# Editing a minibinder against a phage head closure protein

Our target is a phage head closure protein from Pedomonas.

Target sequence: MTGAEFLGRMRERVTFEAFTGLDDGLGGVTRGWRRVANGWAAIEMVAVKEETVAQQHARAIRYRLVARKPPGLNPGWRVRWRNRLLGITALADVDGRPELVLLQAREETVS

Starting minibinder: SAEDLSERDRREVRRRLEDVFEEARRRGAFDSRTFDRLLDAYNRYDIPPPEALVNGPPRARLSRDQREYRDRLFREFEDSLDEFDRRRR

Here is the predicted structure of the unmutated complex.
């Protein structure tokens, strides 16, 4: 799939979430992932790759996404898409399009 | 945000977005700011941006007059959407 064909498919609704580990000074308050922006994204699944790690094999579903770059975006954020949570593994510029970002992401296990 | 737009209202907003996009493209007033403002509006009204916009015309470097035209175009557009939003209240 060409880059132009992929970009033209910005039809998936996503939510960007940031982890806010800061808390009040007085004890536990809900901390965690906070929704910080919505967007439209082009999303494609990259081939499932079996990963071998010390004690077990795991299958990781990887994704490539293109979206409008929300202010403050960094690799510590994640993307919520439908019933999935996608951890960002890489950020890249989109050639000639400073308003967009290319994301590589991996599906996270939802507990 | 454009929570719970009716289908009729969504079609009208989409039409206005398409008109603004086409006018900006026709007049050569399509720079990075034009692209960003259009994407923001599509996002705000929960309407997927069209392929023609996302893969759209080359970003132009605008003259002062073109930037003023673009700003007027989008001000008029955004005012029309503000009126639209007020009717929904």
């Amino acid at each position: 799939m060409t880059g132009a064909e992929f970009l033209g498919r910005m039809r998936e609704r996503v939510t960007f979430e940031a982890f806010t580990g800061l808390d009040d000074g007085l004890g536990g308050v809900t901390r965690g992932w906070r929704r910080v922006a919505n967007g439209w994204a082009a999303i494609e699944m990259v081939a499932v790759k079996e990963e071998t790690v010390a004690q077990q094999h795991a299958r990781a579903i990887r994704y490539r996404l293109v979206a409008r770059k929300p202010p403050g975006l960094n690799p510590g954020w994640r993307v919520r898409w439908r019933n999935r949570l996608l951890g960002i593994t890489a950020l890249a510029d989109v050639d000639g399009r400073p308003e967009l970002v290319l994301l590589q992401a991996r599906e996270e296990t939802v507990s | 945000s454009a929570e719970d737009l009716s289908e009729r209202d969504r079609r009208e907003v989409r039409r206005r977005l398409e008109d603004v996009f086409e006018e900006a493209r026709r007049r050569g007033a399509f720079d990075s700011r034009t692209f960003d403002r259009l994407l923001d509006a599509y996002n705000r009204y929960d309407i997927p941006p069209p392929e023609a916009l996302v893969n759209g015309p080359p970003r132009a470097r605008l003259s002062r007059d073109q930037r003023e035209y673009r700003d007027r175009l989008f001000r008029e557009f955004e005012d029309s959407l503000d009126e639209f939003d007020r009717r929904r209240r």

Everything we say about binding comes from computed structures and their evaluation, not from measurement.

## Round 1: I47V, V54E, E83D

We begin with I47V, V54E and E83D, and predicted binding is far weaker. No reliable complex emerges, so we reason from the starting structure. There, binder Val54 rests against target Leu7 and Met10, a greasy patch that probably suits a charged glutamate poorly. Binder Ile47 hydrogen-bonds to target Trp40 through its backbone, and binder Glu83 has no lasting contact. The starting design remains the current lead.

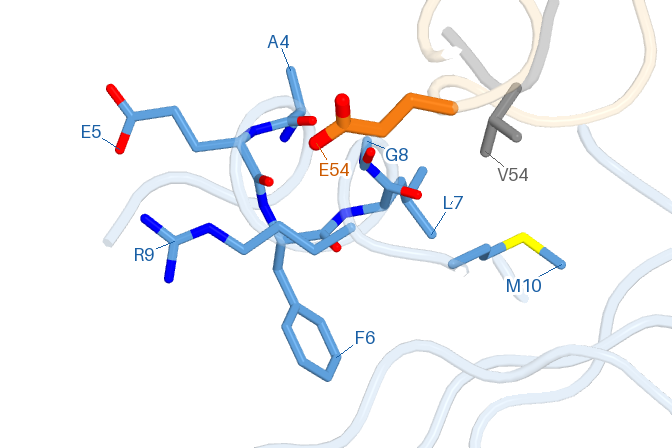
V54E laid onto the starting pose near target Leu7, Gly8 and Met10, with the old side chain gray, the new one orange and target residues blue. The close-ups each come from a single predicted structure, whose polar contacts are dashed; the text goes by what most predictions agree on, which may be fewer bonds.

## Round 2: D36F, L39A, I47L, E51D

With D36F, L39A, I47L and E51D, computed binding drops sharply. The pose is uncertain, but look at target Arg68: it had a salt bridge with binder Asp36 and packing from Leu39. Phenylalanine cannot supply the charge, and alanine has little reach, which may explain the loss. The edits beside target Trp40 and Gly8 could contribute too.

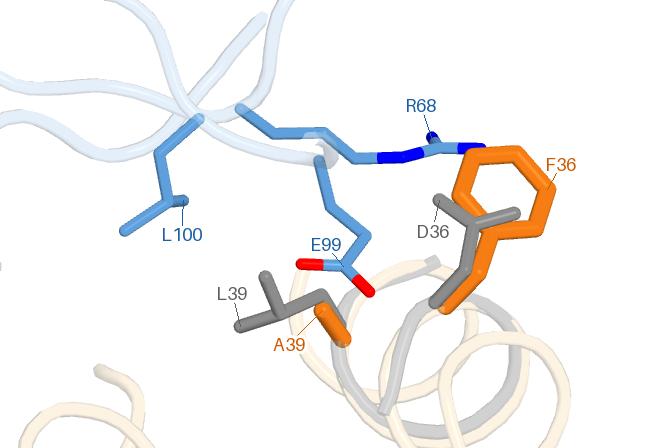
D36F and L39A placed on the earlier pose, with target Arg68, Glu99 and Leu100.

## Round 3: P49D, E51S, N55Q, R59K

Next come P49D, E51S, N55Q and R59K, which rank far lower, with no dependable pose. Binder Pro49 lay against target Trp40, and aspartate seems a poor substitute beside an aromatic ring. But the other edits alter the binder residues meeting target Gly8, Ala4 and Glu99, so we cannot single one out.

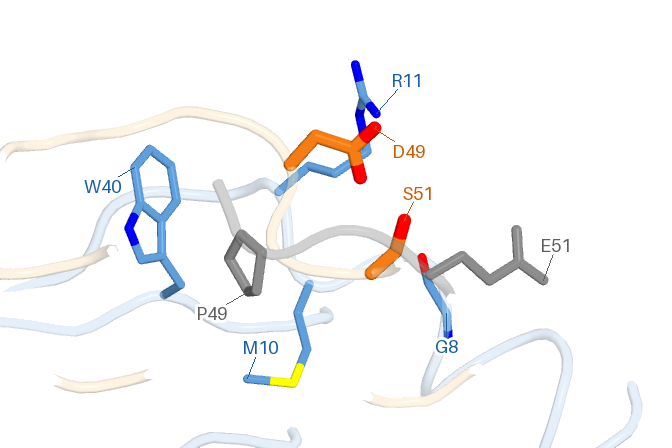
P49D and E51S overlaid on the earlier pose, near target Gly8, Met10 and Trp40.

## Round 4: N43H, P48W, E51L

N43H, P48W and E51L together make predicted binding much weaker. The binder has no clear placement. Its Asn43 had hydrogen-bonded to target Arg13 and the backbone of Asn38, a geometry histidine may not reproduce. Tryptophan is also far bulkier than the binder's Pro48, which sat against target Trp40, while leucine removes a charge beside target Gly8.

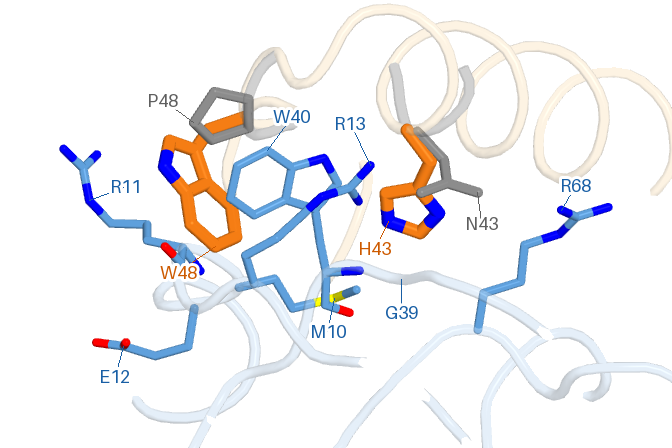
P48W and N43H set on the earlier pose, with target Arg13, Gly39 and Trp40.

## Round 5: Y42R, D46G, P48A

Now try Y42R, D46G and P48A: computed binding goes down steeply, leaving no trustworthy complex. Glycine cannot make the salt bridge that binder Asp46 had with target Arg13, and alanine lacks the proline ring that met target Trp40. Both edits could also loosen the binder's loop. Its Tyr42 only grazed Trp40.

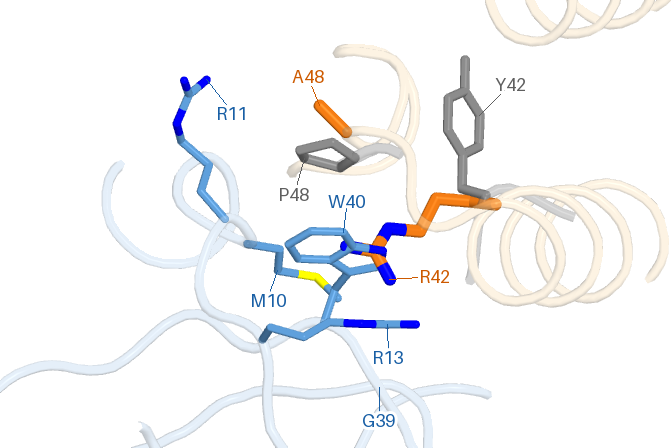
Y42R and P48A mapped onto the earlier pose, near target Arg11, Arg13 and Trp40.

## Round 6: P49I, V54A, N55E

The combination of P49I, V54A and N55E ranks much lower. Without a settled pose, we can only infer why. Isoleucine gives up proline's rigidity beside target Trp40, and alanine offers less surface to target Leu7 and Met10. Glutamate lacks the amide that binder Asn55 could use to hydrogen-bond to the backbone of target Ala4.

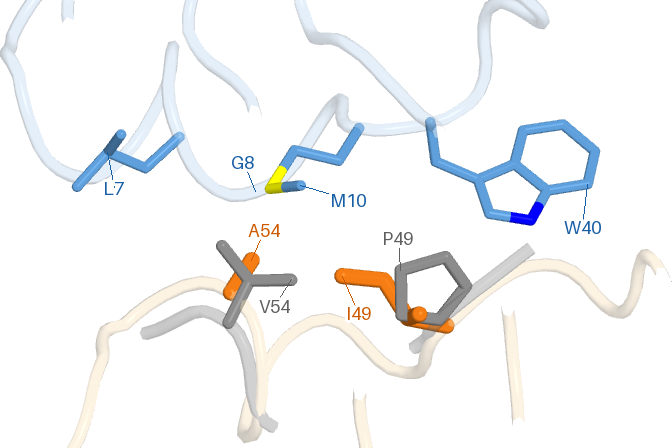
V54A and P49I laid onto the earlier pose, with target Leu7, Met10 and Trp40.

## Round 7: F35L

Here is a single edit, F35L, and predicted binding is stronger. Binder Phe35 packed against target Glu99 and Leu100; leucine keeps only Glu99. Around it, binder Asp36 now leans on Glu99, and the backbones of binder Tyr42 and Asn55 gain hydrogen bonds to target Trp40 and Arg97, respectively.

Binder Ser32 and Arg59 lose their polar links to Glu99, but Arg59 also escapes the like charge of Arg97. Perhaps the smaller side chain lets the binder settle differently. This becomes the current lead.

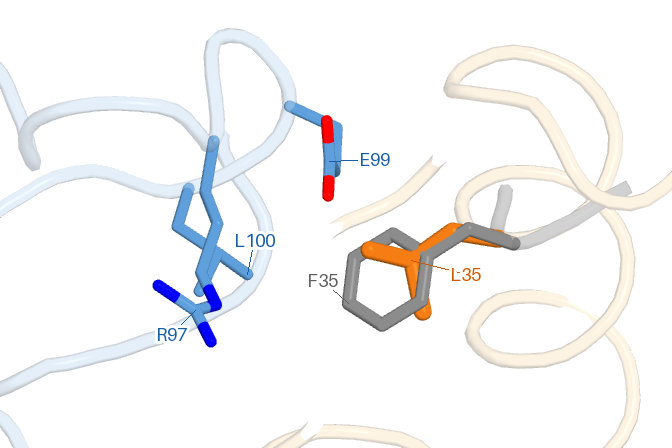
F35L beside target Arg97, Glu99 and Leu100.

## Round 8: F74W

With F74W, predicted binding is essentially unchanged. Neither aromatic side chain, on the binder's fourth helix, makes lasting contact with the target, so the extra bulk apparently has nothing to engage. We keep Phe74.

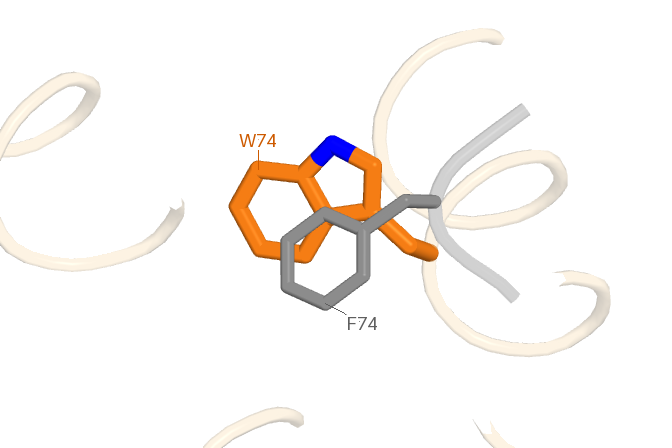
F74W, with no target residue near enough to draw.

## Round 9: V54L

V54L brings computed binding down. Leucine retains valine's packing on target Leu7 and Met10 and its backbone hydrogen bond to Arg97, and it also reaches Gly8. However, neighboring binder Asn55 loses its backbone bond to Arg97. The longer side chain may nudge this helix out of position, so an added contact need not be a gain. Valine stays.

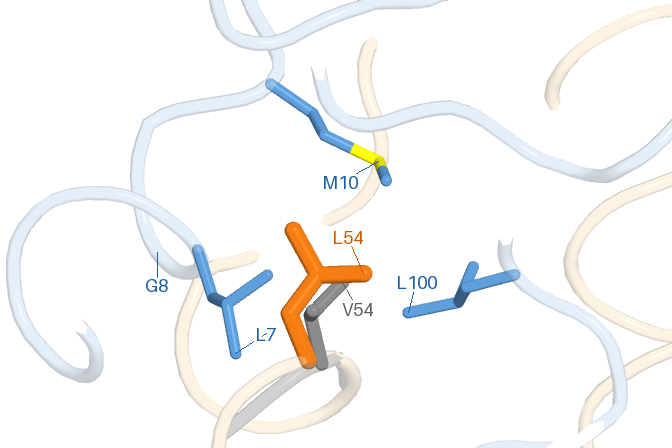
V54L among target Leu7, Gly8, Met10 and Leu100.

## Round 10: L39Y, P49E, E51K, P57L

L39Y, P49E, E51K and P57L rank far below the current lead, with no convincing placement. Tyrosine may crowd target Arg68, and glutamate replaces the proline packing on target Trp40 with a flexible, charged chain. We also reverse a binder charge beside target Gly8 and remove a proline that brushed target Arg97. Any of these could matter.

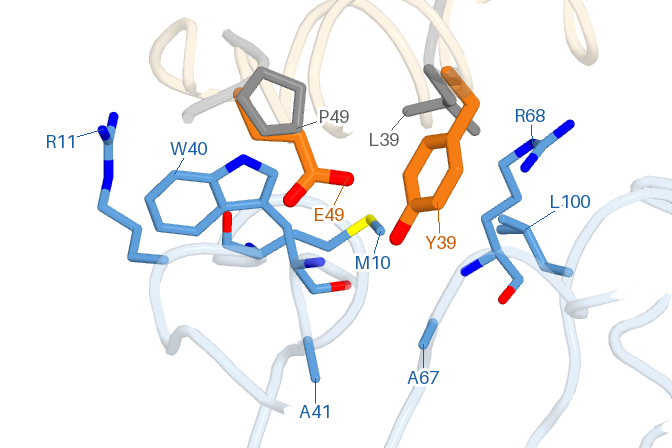
L39Y and P49E overlaid on the earlier pose, near target Met10, Trp40 and Arg68.

## Round 11: L17I, N55Q, G56F, A60P

For L17I, N55Q, G56F and A60P, computed binding goes up. Binder Gln55 keeps the backbone bond to target Arg97, hydrogen-bonds to the backbone of Ala4 and packs on Gly8. Glutamine's longer reach plausibly helps, although it also appeared in the much weaker round 3 variant and is never tested alone.

Binder Phe56 only skims Arg97, while Ile17 and Pro60 make no lasting target contact. Elsewhere, binder Leu35 shifts its packing from target Glu99 to Arg97, and Tyr42 loses its bond to target Trp40. All four edits enter the current lead.

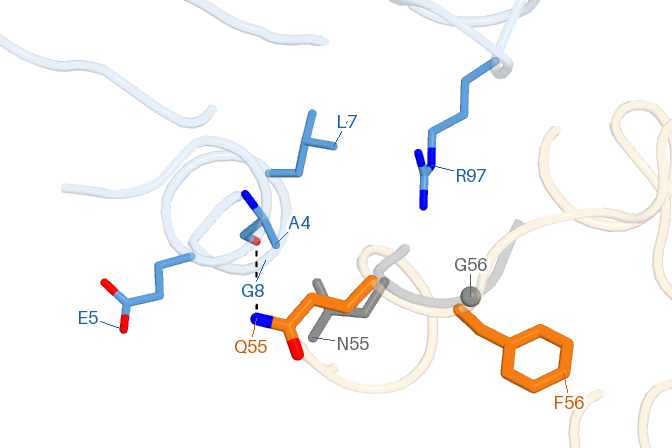
N55Q and G56F, with target Ala4, Gly8 and Arg97.

## Round 12: D40W, D46M, V54Q, Q55E

Predicted binding becomes far weaker with D40W, D46M, V54Q and Q55E. No pose is secure. Binder Asp40 and Asp46 had salt bridges with target Arg68 and Arg13, respectively, and neutral replacements cannot make them. The other edits put a polar group against target Leu7 and Met10 and remove the side-chain donor facing Ala4, probably compounding the loss.

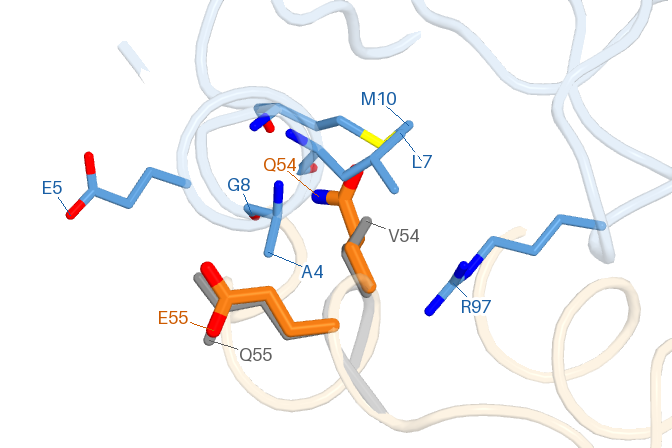
V54Q and Q55E placed on the earlier pose, near target Ala4, Leu7, Met10 and Arg97.

## Round 13: D40N, N43S, I47V

What about D40N, N43S and I47V? They rank much lower, and the binder finds no reliable position. Asparagine keeps aspartate's shape but drops the charge facing target Arg68. Serine may be too short to link target Arg13 and Asn38 as binder Asn43 did, and valine trims the binder's loop beside target Trp40. Conservative-looking edits can evidently be costly together.

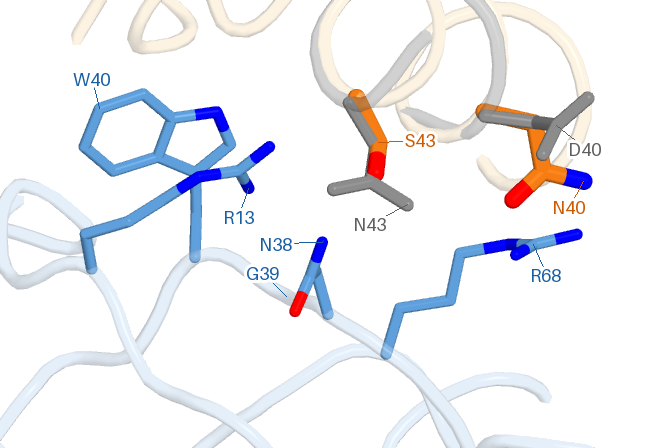
N43S and D40N set on the earlier pose, with target Arg13, Asn38 and Arg68.

## Round 14: D19E, A41I, Y42L

D19E, A41I and Y42L give stronger predicted binding. Binder positions 19 and 41 have no lasting target contact before or after, and Leu42, like the tyrosine, only grazes target Trp40. Farther away, binder Gln55 gains packing on target Ala4, while Val54 loses a contact with target Gly8. These contacts do not really explain the gain. The current lead takes all three edits.

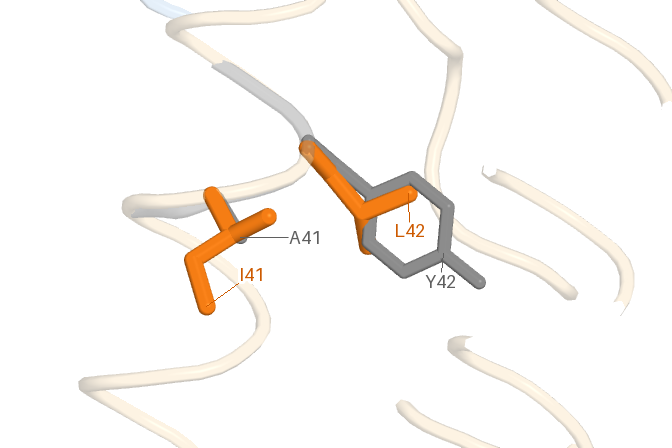
Y42L and A41I, with no target residue close enough to show.

## Round 15: L35F, L42Q, Q55M

With L35F, L42Q and Q55M, computed binding falls a long way. This time we have a pose to inspect. Binder Phe35 packs on target Arg97 and Glu99 just as leucine does in the current lead, and position 42 still hardly meets target Trp40.

The visible loss is at binder position 55. Methionine keeps the packing on target Ala4 but loses the hydrogen bond to its backbone, the Gly8 contact and the backbone bond to Arg97. That suggests the amide matters, though the edits are not separated.

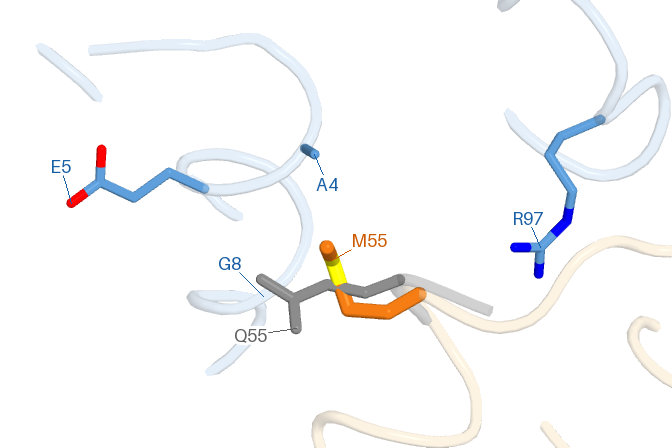
Q55M near target Ala4, Gly8 and Arg97.

## Round 16: F30L, D36S, N43D, I47V

F30L, D36S, N43D and I47V leave predicted binding much weaker. Binder Ser36 still touches target Glu99 but loses the salt bridge to Arg68. Binder Asp43 gains a salt bridge with target Arg13, and its hydrogen bond to the target backbone moves from Asn38 to Gly39.

Binder Val47 keeps the backbone bond to target Trp40, and position 30 stays out of contact. Meanwhile, binder Leu35 and Gln55 both let go of target Arg97, and Gln55 stops packing on Ala4. The new charge pair apparently cannot offset these losses.

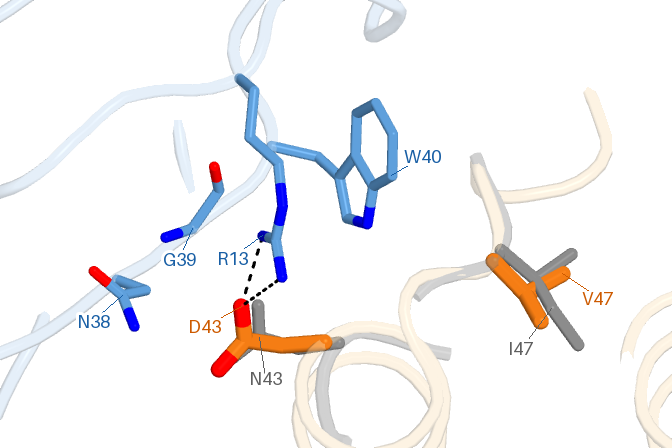
N43D and I47V, with target Arg13, Asn38, Gly39 and Trp40.

## Round 17: P48D

P48D alone ranks far lower, with no credible complex. Binder Pro48 lay against target Trp40, and aspartate trades that rigid, nonpolar ring for a charge. Tryptophan and alanine here also belonged to much weaker variants, so proline's particular shape, or its hold on the loop, is probably what counts.

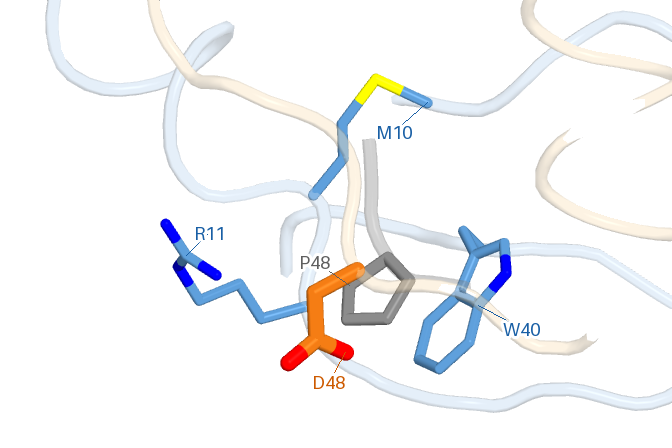
P48D laid onto the earlier pose, beside target Met10, Arg11 and Trp40.

## What this target wants from a binder

The best design comes from round 14 and carries L17I, D19E, F35L, A41I, Y42L, N55Q, G56F and A60P. It ranks far higher than the start, with a confidently predicted interface.

Final sequence: SAEDLSERDRREVRRRIEEVFEEARRRGAFDSRTLDRLLDILNRYDIPPPEALVQFPPRPRLSRDQREYRDRLFREFEDSLDEFDRRRR

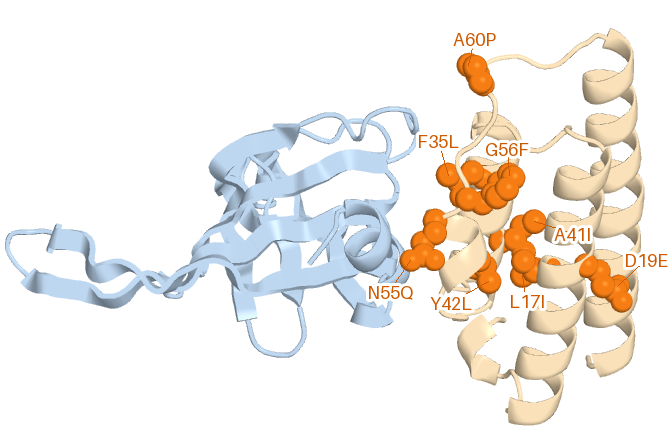
The whole final complex, with the target pale blue, the binder pale orange and side chains that differ from the start as orange spheres.

So what do the predictions favor? First, acidic partners for the target's arginines: binder Asp36 and Asp40 at Arg68, supported by Leu39, and Asp46 at Arg13. Binder Asn43 adds an amide linking target Arg13 to the backbone of Asn38. These preferences rest on combined edits.

Second, they favor a rigid, nonpolar loop against target Trp40, with binder Ile47 supplying a backbone hydrogen bond and Pro48 and Pro49 the packing. Third, they favor modest hydrophobic side chains: binder Leu35 against target Arg97 and Glu99, and Val54 against Leu7 and Met10. Next door, binder Gln55 offers an amide to the backbone of target Ala4, and the backbones of binder residues 54 and 55 hold target Arg97.

As for what to avoid, single edits argue against aspartate at binder position 48 and the larger leucine at 54, and prefer leucine to phenylalanine at 35. More tentatively, the predictions disfavor removing the acids that face the target's arginines, replacing Pro49 or giving up the amide at 55.